The target is a DUF779 domain-containing protein from an unclassified Campylobacter.

Target sequence: MLKASKNALDLIEKLKALYPNFIIYVSGGCCDGSALMVYDDFKLGENDYKLGEIENIGIFVHIKHYKAYLEGKNLELDATRGRGSEFSLDYELNEHFLLHSELCEI

Starting nanobody (numbered sequentially, not by an antibody scheme): QVQLVESGGGLVQSGDSLRLSCTASGRISSFTFLGWYRQAPGKRRELVADISGIGITIYADSVKGRFTISRDNTKDTVYLQMNSLKPEDTAVYYCNAYNEFTLREYWGKGTQVTVSS

In silico complex, binder last:
């Protein structure tokens, strides 16, 4: 089950104002706090798994990452202040997405 | 650029064992997924087994209990021990590496495994 926080919904709205189409792609390891990537030119293939949609925006991850870390868990798309990757469209907004898993222990 | 070299394929009889090896060239971080896909004639390529950089293993249901994946990070090598082989396991087996941080994926050329009845 994939849900979105208010922070994530607000960031999606800001991105929609700037980019007509984009996706969000999960990057990094389990529970390591890595920023997700926002792309408007990503070519999806057979190993790219769709976690869900939030406000008509697709959220994707590699099938190996999904099966190893995410399958069967409740997930929350969140956002926070601070720059993520310079290769992500949200870099200039000084905000980035995060993925929280209910069972990634902290 | 990462290159993946498979070895250990061959022709065996039903019930036999084989051990596949895949060695990666270049730098492979401890966060790279390493594992095996297979493709039988006329079928889509399927994930068989995988091991993450922190040691999480994935197996297809059809091979659980018969196949064991392991990796040696000092040699940048992943192994697939295939026990109790069946004719249904006949396929080209491809080594695959996925870097979860750069999002890059690499494929080996494949090694043939043929299991006769």
């Amino acid at each position: 089950m994939l849900k979105a926080s208010k922070n994530a919904l607000d960031l999606i709205e800001k991105l929609k104002a700037l980019y007509p189409n984009f996706i969000i792609y999960v990057s990094g390891g389990c529970c390591d706090g890595s920023a997700l990537m926002v792309y408007d030119d990503f070519k999806l293939g057979e190993n790219d798994y769709k976690l869900g949609e939030i406000e008509n925006i697709g959220i994707f991850v590699h099938i190996k990452h999904y099966k190893a870390y995410l399958e069967g868990k409740n997930l929350e798309l969140d956002a926070t202040r601070g720059r993520g990757s310079e290769f992500s469209l949200d870099y200039e907004l000084n905000e980035h997405f995060l993925l929280h898993s209910e069972l990634c222990e902290i | 650029q990462v290159q993946l070299v498979e070895s250990g394929g061959g022709l065996v009889q039903s019930g036999d064992s084989l051990r596949l090896s895949c060695t990666a060239s270049g730098r492979i971080s401890s966060f790279t997924f390493l594992g095996w896909y297979r493709q039988a004639p006329g079928k889509r390529r399927e994930l068989v087994a995988d091991i993450s950089g922190i040691g999480i293993t994935i197996y297809a249901d059809s091979v659980k209990g018969r196949f064991t994946i392991s990796r040696d990070n000092t040699k940048d090598t992943v192994y697939l021990q295939m026990n109790s082989l069946k004719p249904e396991d006949t396929a080209v087996y491809y080594c695959n590496a996925y870097n979860e941080f750069t999002l890059r994926e690499y494929w080996g050329k494949g090694t043939q495994v043929t299991v006769s009845s």

All structures and outcomes here were computed, and none is a laboratory measurement.

With F33Y, Y98T and F101Y, engagement with the target likely faded sharply compared with the starting design. In the nanobody, Phe33 (CDR1) had rested against the target's helical Lys64, His65, Ala68 and Tyr69, while in CDR3 Tyr98 lay on target His62 and Phe101 on target Gly28. The variant had no reliable docked structure, so the added hydroxyls and the lost ring could not be judged separately.

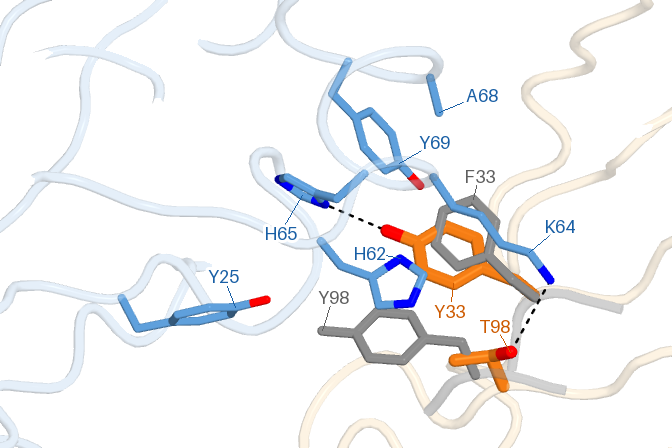
F33Y and Y98T near target His62, Lys64, His65 and Tyr69, with old side chains in gray, new ones in orange and target residues in blue. In every panel, a dashed line is a polar contact in that particular model; the text counts only contacts that most of the models share.

Relative to the starting design, F33H with Y98S made the predicted interaction much weaker. Histidine is more polar than phenylalanine, and serine is too short to cover target His62 as Tyr98 had. Either could have loosened the packing, but the model settled on no clear placement.

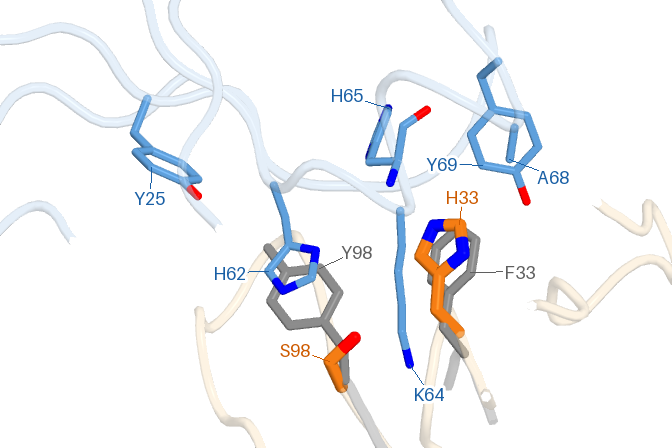
F33H and Y98S laid onto the earlier pose, near target His62, Lys64, His65 and Tyr69.

Versus the starting design, T32N with I54L was predicted to bind about equally well. Nanobody residue 32 had no stable contact before or after. In CDR2, Leu54 leaned on target Tyr69 just as Ile54 had, as might be expected of similarly sized hydrophobes. Nanobody Phe101 also picked up target Gly29, but the starting design stayed in place.

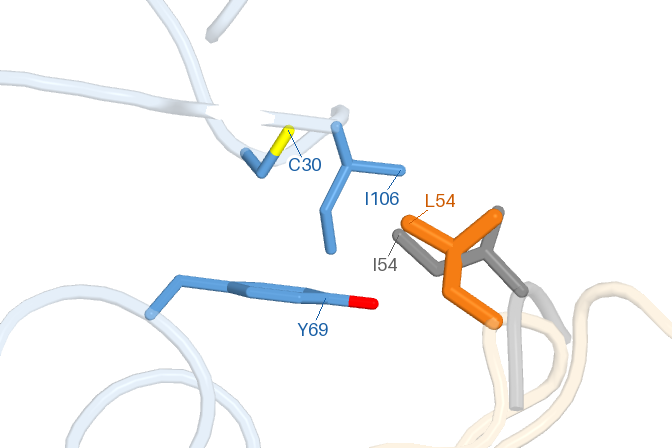
I54L beside target Cys30, Tyr69 and Ile106.

The F33G and D50N variant's engagement likely dropped steeply, and its position on the target was unresolved. Glycine removed the ring that had covered the target's helical patch, while asparagine removed the charge behind the salt bridge from CDR2 Asp50 to target Lys64. Both substitutions thus took a partner away from the same lysine.

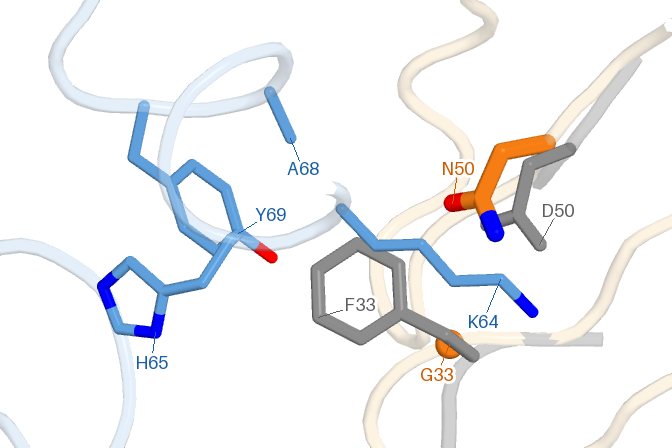
F33G and D50N laid onto the earlier pose, near target Lys64, His65, Ala68 and Tyr69.

Relative to the starting design, T32S with I58V made the predicted interaction stronger. Ser32, like the threonine, made no lasting contact. In CDR2, Ile58 had touched target Lys64, Lys67 and Ala68, and the shorter valine kept Lys67 and Ala68. Elsewhere, nanobody Leu47 left Lys64, Ser52 packed against Tyr69, and Phe101 reached Gly29. Less bulk may have let the nanobody settle more comfortably, though neither substitution was tested alone. This became the best design so far.

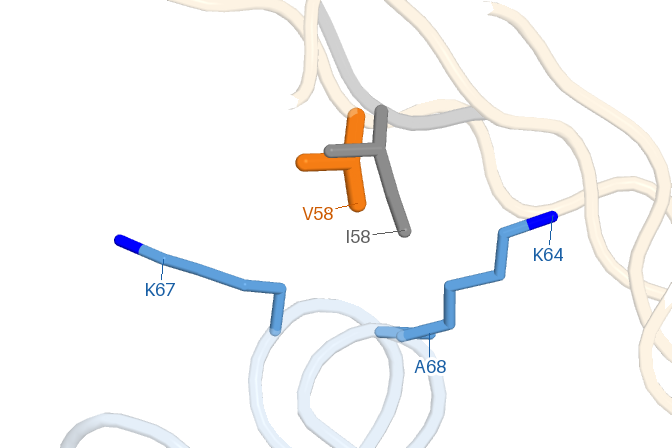
I58V beside target Lys64, Lys67 and Ala68.

Versus the best design so far, F33T, A97M and Y98S together were predicted to bind far worse. Small polar residues replaced the rings facing the target's helical patch and His62, and a long methionine replaced CDR3 Ala97, which had only grazed target Lys64. Lost packing and crowding were both plausible, with no trustworthy complex to distinguish them.

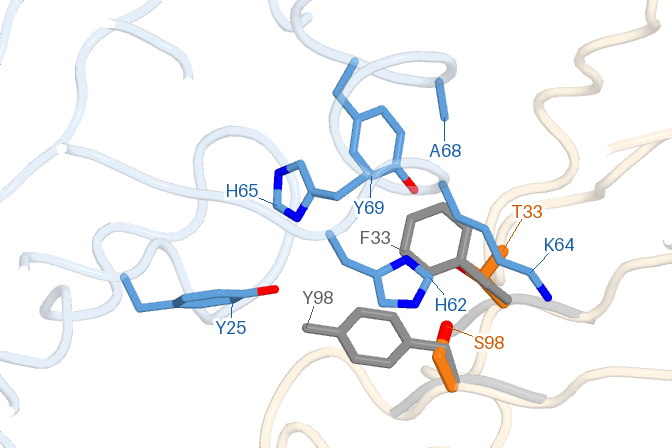
F33T and Y98S laid onto the earlier pose, near target His62, Lys64, His65 and Tyr69.

With G35S, G53P and I56R, engagement likely faded greatly, leaving no convincing docked arrangement. Nanobody Gly35 and Gly53 had only brushed target Lys64 and Tyr69, respectively, whereas Ile56 had packed against Ala68 and Tyr69. Arginine put a charge at that hydrophobic contact, proline restricted the CDR2 backbone, and serine added bulk near the lysine. Any of these might have mattered.

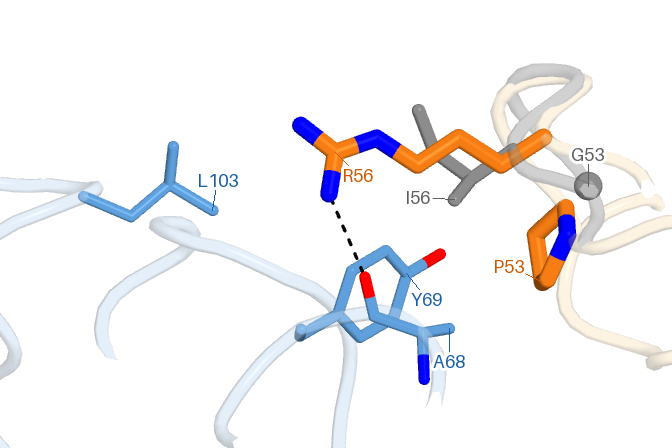
I56R and G53P near the target's Ala68, Tyr69 and Leu103.

Relative to the best design so far, F33L, L34F and V58I made the predicted interaction much weaker, with no dependable placement. Leucine kept nanobody position 33 hydrophobic but gave up its flat ring. Leu34 had scarcely met target Lys64, so a larger residue there may have acted through the nanobody's own packing. Ile58 restored the bulk previously trimmed beside target Lys67 and Ala68.

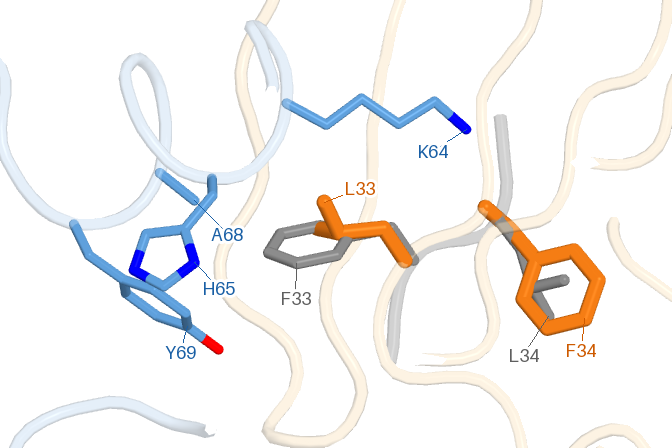
F33L and L34F laid onto the earlier pose, near target Lys64, His65, Ala68 and Tyr69.

Versus the best design so far, G53S, I54A and F101Y together were predicted to bind better. CDR2 gave up some contact: Ser53 had no steady partner, and Ala54 only skimmed target Tyr69. In CDR3, Phe101 had lain on target Gly28 and Gly29. Tyr101 stayed on Gly28 and hydrogen-bonded to Asp32 and the Gly29 backbone, with a backbone hydrogen bond to Ser27 as well. A ring with a polar tip plausibly suits this loop, where glycines leave the backbone exposed, although its contribution was not isolated. All three substitutions were carried forward.

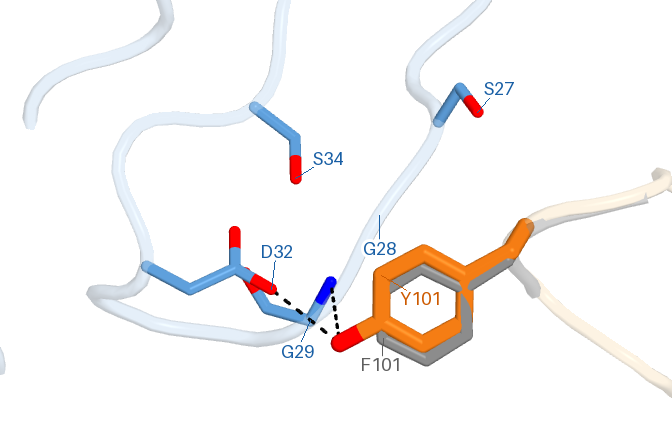
F101Y beside target Ser27, Gly28, Gly29, Asp32 and Ser34.

The F33W and A97P variant's engagement likely fell sharply. Tryptophan may have been too large for the space Phe33 filled against the target's helical patch. Proline, at a position with only glancing contact to target Lys64, could have distorted the base of CDR3. The modelled complex was too uncertain to confirm either idea.

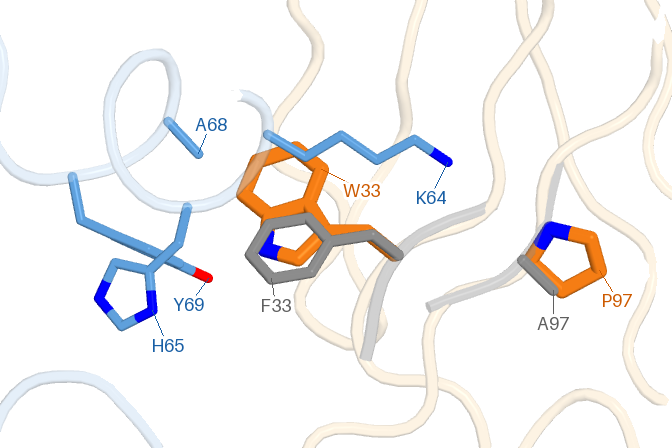
F33W and A97P laid onto the earlier pose, near target Lys64, His65, Ala68 and Tyr69.

Relative to the best design so far, S52A with A54S made the predicted interaction stronger. Nanobody Ser52 had packed against target Tyr69 and hydrogen-bonded to it, while Ala54 hardly reached it. Afterwards, Ala52 made only light contact and Ser54 supplied the hydrogen bond. The hydroxyl had effectively moved along CDR2, perhaps to a spot with better geometry for meeting the tyrosine. The pair was kept in the new best design so far.

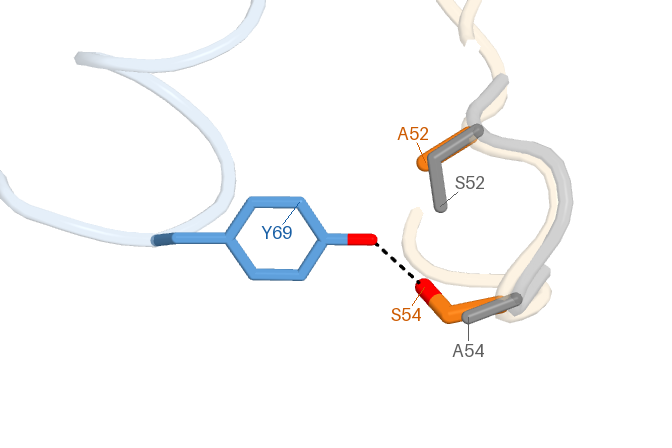
S52A and A54S beside target Tyr69.

Versus the best design so far, N96V with L103S was predicted to bind far worse, and no credible complex emerged. In CDR3, Asn96 had packed against and hydrogen-bonded to target Lys64, and Leu103 had rested on target Tyr25, Ser27 and Tyr39. Valine cannot make side-chain hydrogen bonds, and serine offers little surface to aromatic rings, so each site probably lost suitable chemistry.

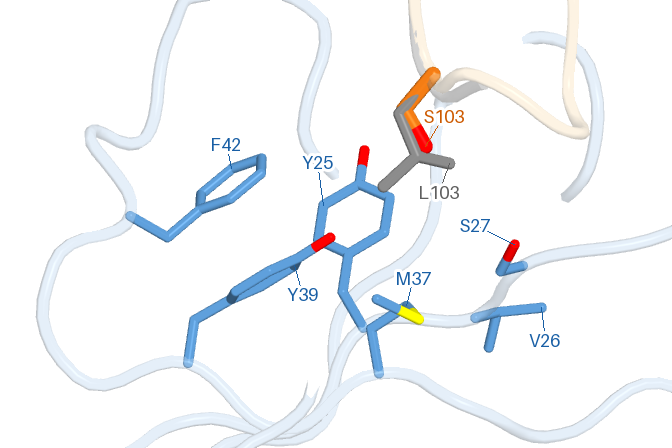
L103S laid onto the earlier pose, near target Tyr25, Ser27, Met37 and Tyr39.

With F33Y and L103R, engagement likely faded severely. Tyrosine added a hydroxyl where nanobody Phe33 met the helical patch, and arginine put a long, charged side chain where Leu103 met target Tyr25 and Tyr39. Burying either polar group could be costly, but the variant could not be placed reliably enough to tell.

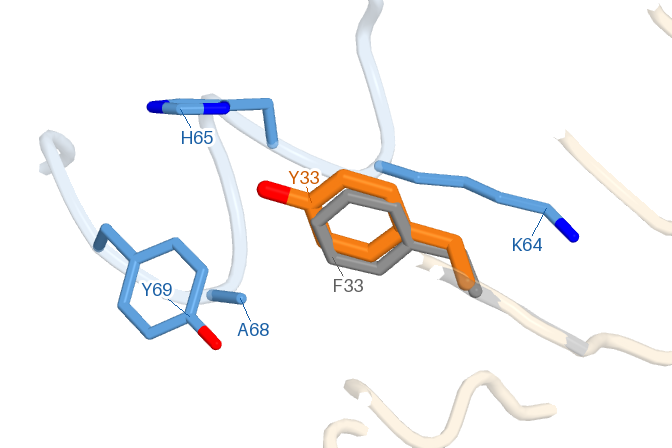
F33Y laid onto the earlier pose, near target Lys64, His65, Ala68 and Tyr69.

Relative to the best design so far, Y98R with Y101D made the predicted interaction much weaker and left the docking undefined. CDR3 lost both the ring on target His62 and the ring that had packed on target Gly28 and Asp32. Aspartate was probably too short to reproduce Tyr101's hydrogen bonds, and it may also have been repelled by Asp32.

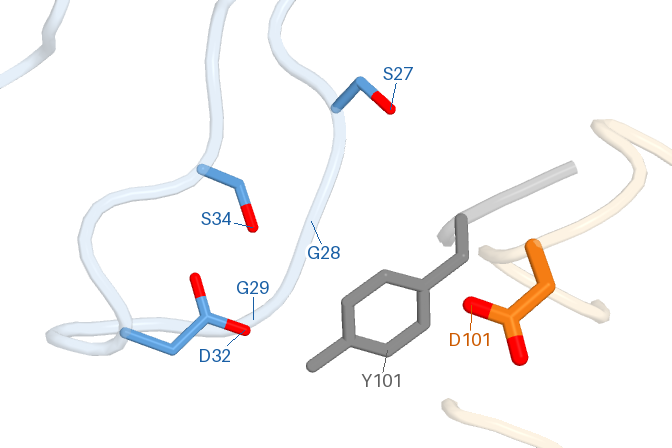
Y101D laid onto the earlier pose, near target Ser27, Gly28, Gly29 and Asp32.

Versus the best design so far, F33Y with E105Y was predicted to bind far worse. Nanobody Glu105, in CDR3, had packed against and hydrogen-bonded to target Asn47 and His62, a role that a bulky, neutral tyrosine might struggle to fill. With position 33 also changed and no firm structure, the cause stayed open.

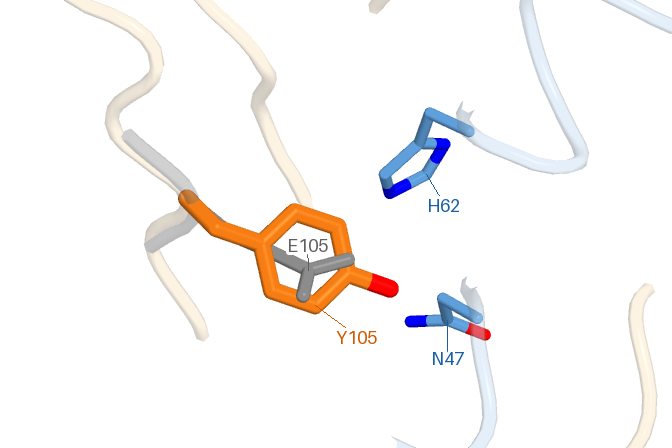
E105Y laid onto the earlier pose, near target Asn47 and His62.

The F33Y and Y101L variant's engagement likely declined steeply, again without a settled orientation. Leucine had no hydroxyl to continue nanobody Tyr101's hydrogen bonds to target Gly29 and Asp32. The recurring losses with F33Y cast suspicion on the added hydroxyl at the helical patch, though another contact residue had changed each time.

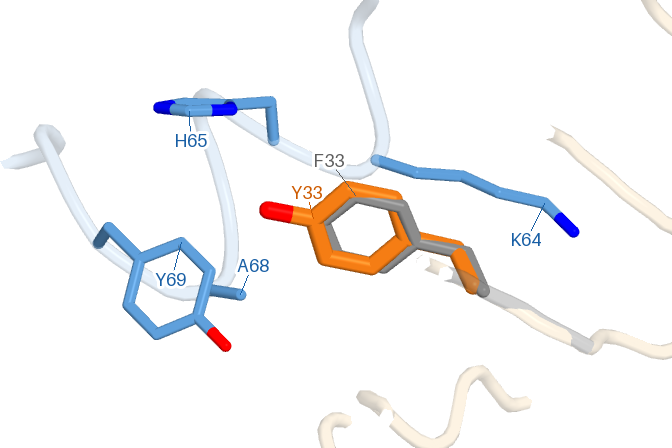
F33Y laid onto the earlier pose, near target Lys64, His65, Ala68 and Tyr69.

Relative to the best design so far, I56F with L103W made the predicted interaction much weaker. Large aromatics replaced nanobody Ile56, on target Ala68 and Tyr69, and nanobody Leu103, on target Tyr25, Ser27 and Tyr39. Both sites stayed hydrophobic, which suggested a problem of size or shape, but the variant's placement was too doubtful to show a clash.

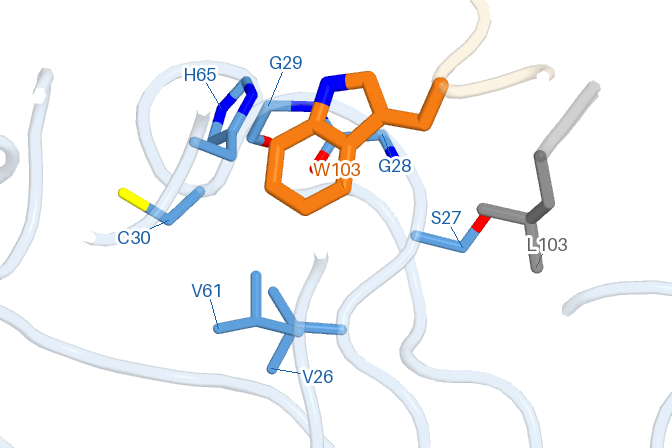
L103W near target Val26, Ser27, Gly28, Val61 and His65.

Versus the best design so far, F31S with V58I was predicted to bind far worse, although it still docked in a defined way. Residue 31 in CDR1 had no stable target contact in either form. Ile58 regained target Lys64 alongside Lys67 and Ala68, while nanobody Glu105 lost its packing on Asn47. These small shifts did not explain so large a drop. Phe31 may have supported the shape of CDR1, or the extra bulk at 58 may have fitted poorly.

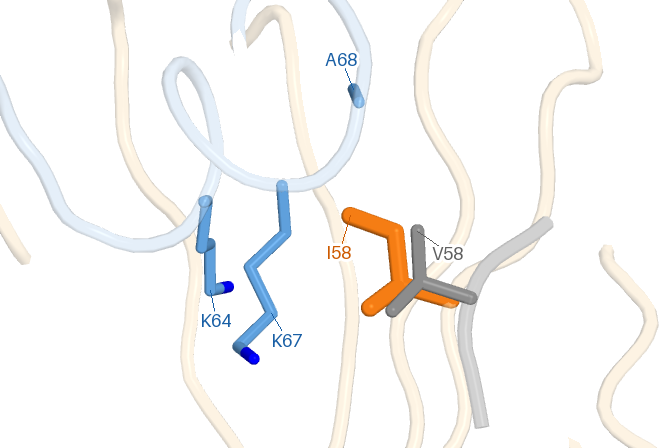
V58I beside target Lys64, Lys67 and Ala68.

With F33D and L103I, engagement likely faded sharply, and the model found no reliable complex. Aspartate might in principle pair with target Lys64, but it sacrificed nanobody Phe33's broad packing surface. Isoleucine kept Leu103's hydrophobicity while changing its branching against target Tyr25 and Tyr39. Beside so drastic a partner substitution, its own effect could not be read.

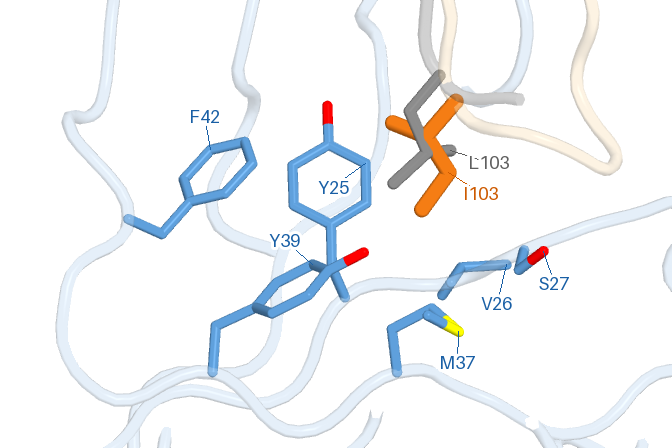
L103I laid onto the earlier pose, near target Tyr25, Ser27, Met37 and Tyr39.

The best design overall was the S52A and A54S variant. It differed from the start by T32S, S52A, G53S, I54S, I58V and F101Y, had a confidently modelled interface, and was predicted to bind far better.

Final sequence: QVQLVESGGGLVQSGDSLRLSCTASGRISSFSFLGWYRQAPGKRRELVADIASSGITVYADSVKGRFTISRDNTKDTVYLQMNSLKPEDTAVYYCNAYNEYTLREYWGKGTQVTVSS

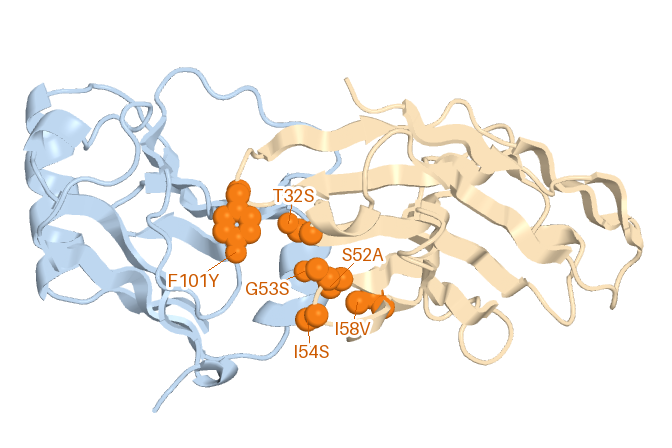
The whole final complex, with the target in pale blue, the nanobody in pale orange and the side chains that differ from the start as orange spheres.

The predictions favored a binder that surrounds target Lys64 with both packing and polar partners: nanobody Phe33 and Tyr37 against it, Asp50 for a salt bridge, and Asn96 for hydrogen bonding. Phe33 also covered target His65, Ala68 and Tyr69. Every variant that replaced it fared far worse, though it was never changed alone. Along the same helical patch, the favored CDR2 had compact hydrophobes, Ile56 and Val58, and a small hydroxyl at 54 for target Tyr69.

At the target's glycine-rich loop, the predictions favored nanobody Tyr101, with its ring on Gly28 and hydrogen bonds to Gly29 and Asp32, next to Glu100, which bonded to Ser27, Gly28 and His65. The preferred design also kept Leu103 on the target's Tyr25 and Tyr39, Tyr98 on His62, and Glu105 hydrogen-bonded to Asn47 and His62. Framework Tyr37 bonded to target Asn47, and framework Arg45 formed a salt bridge with target Glu46.

The predictions disfavored combinations that stripped the rings from nanobody positions 33, 98 or 101, put charge or large aromatics at 56 or 103, removed the polar partners of Lys64, or introduced proline into the loops. Because substitutions always came in groups, these are patterns and not single-residue rules. The predicted gains came from modest adjustments of size and hydroxyl placement around an intact core of contacts.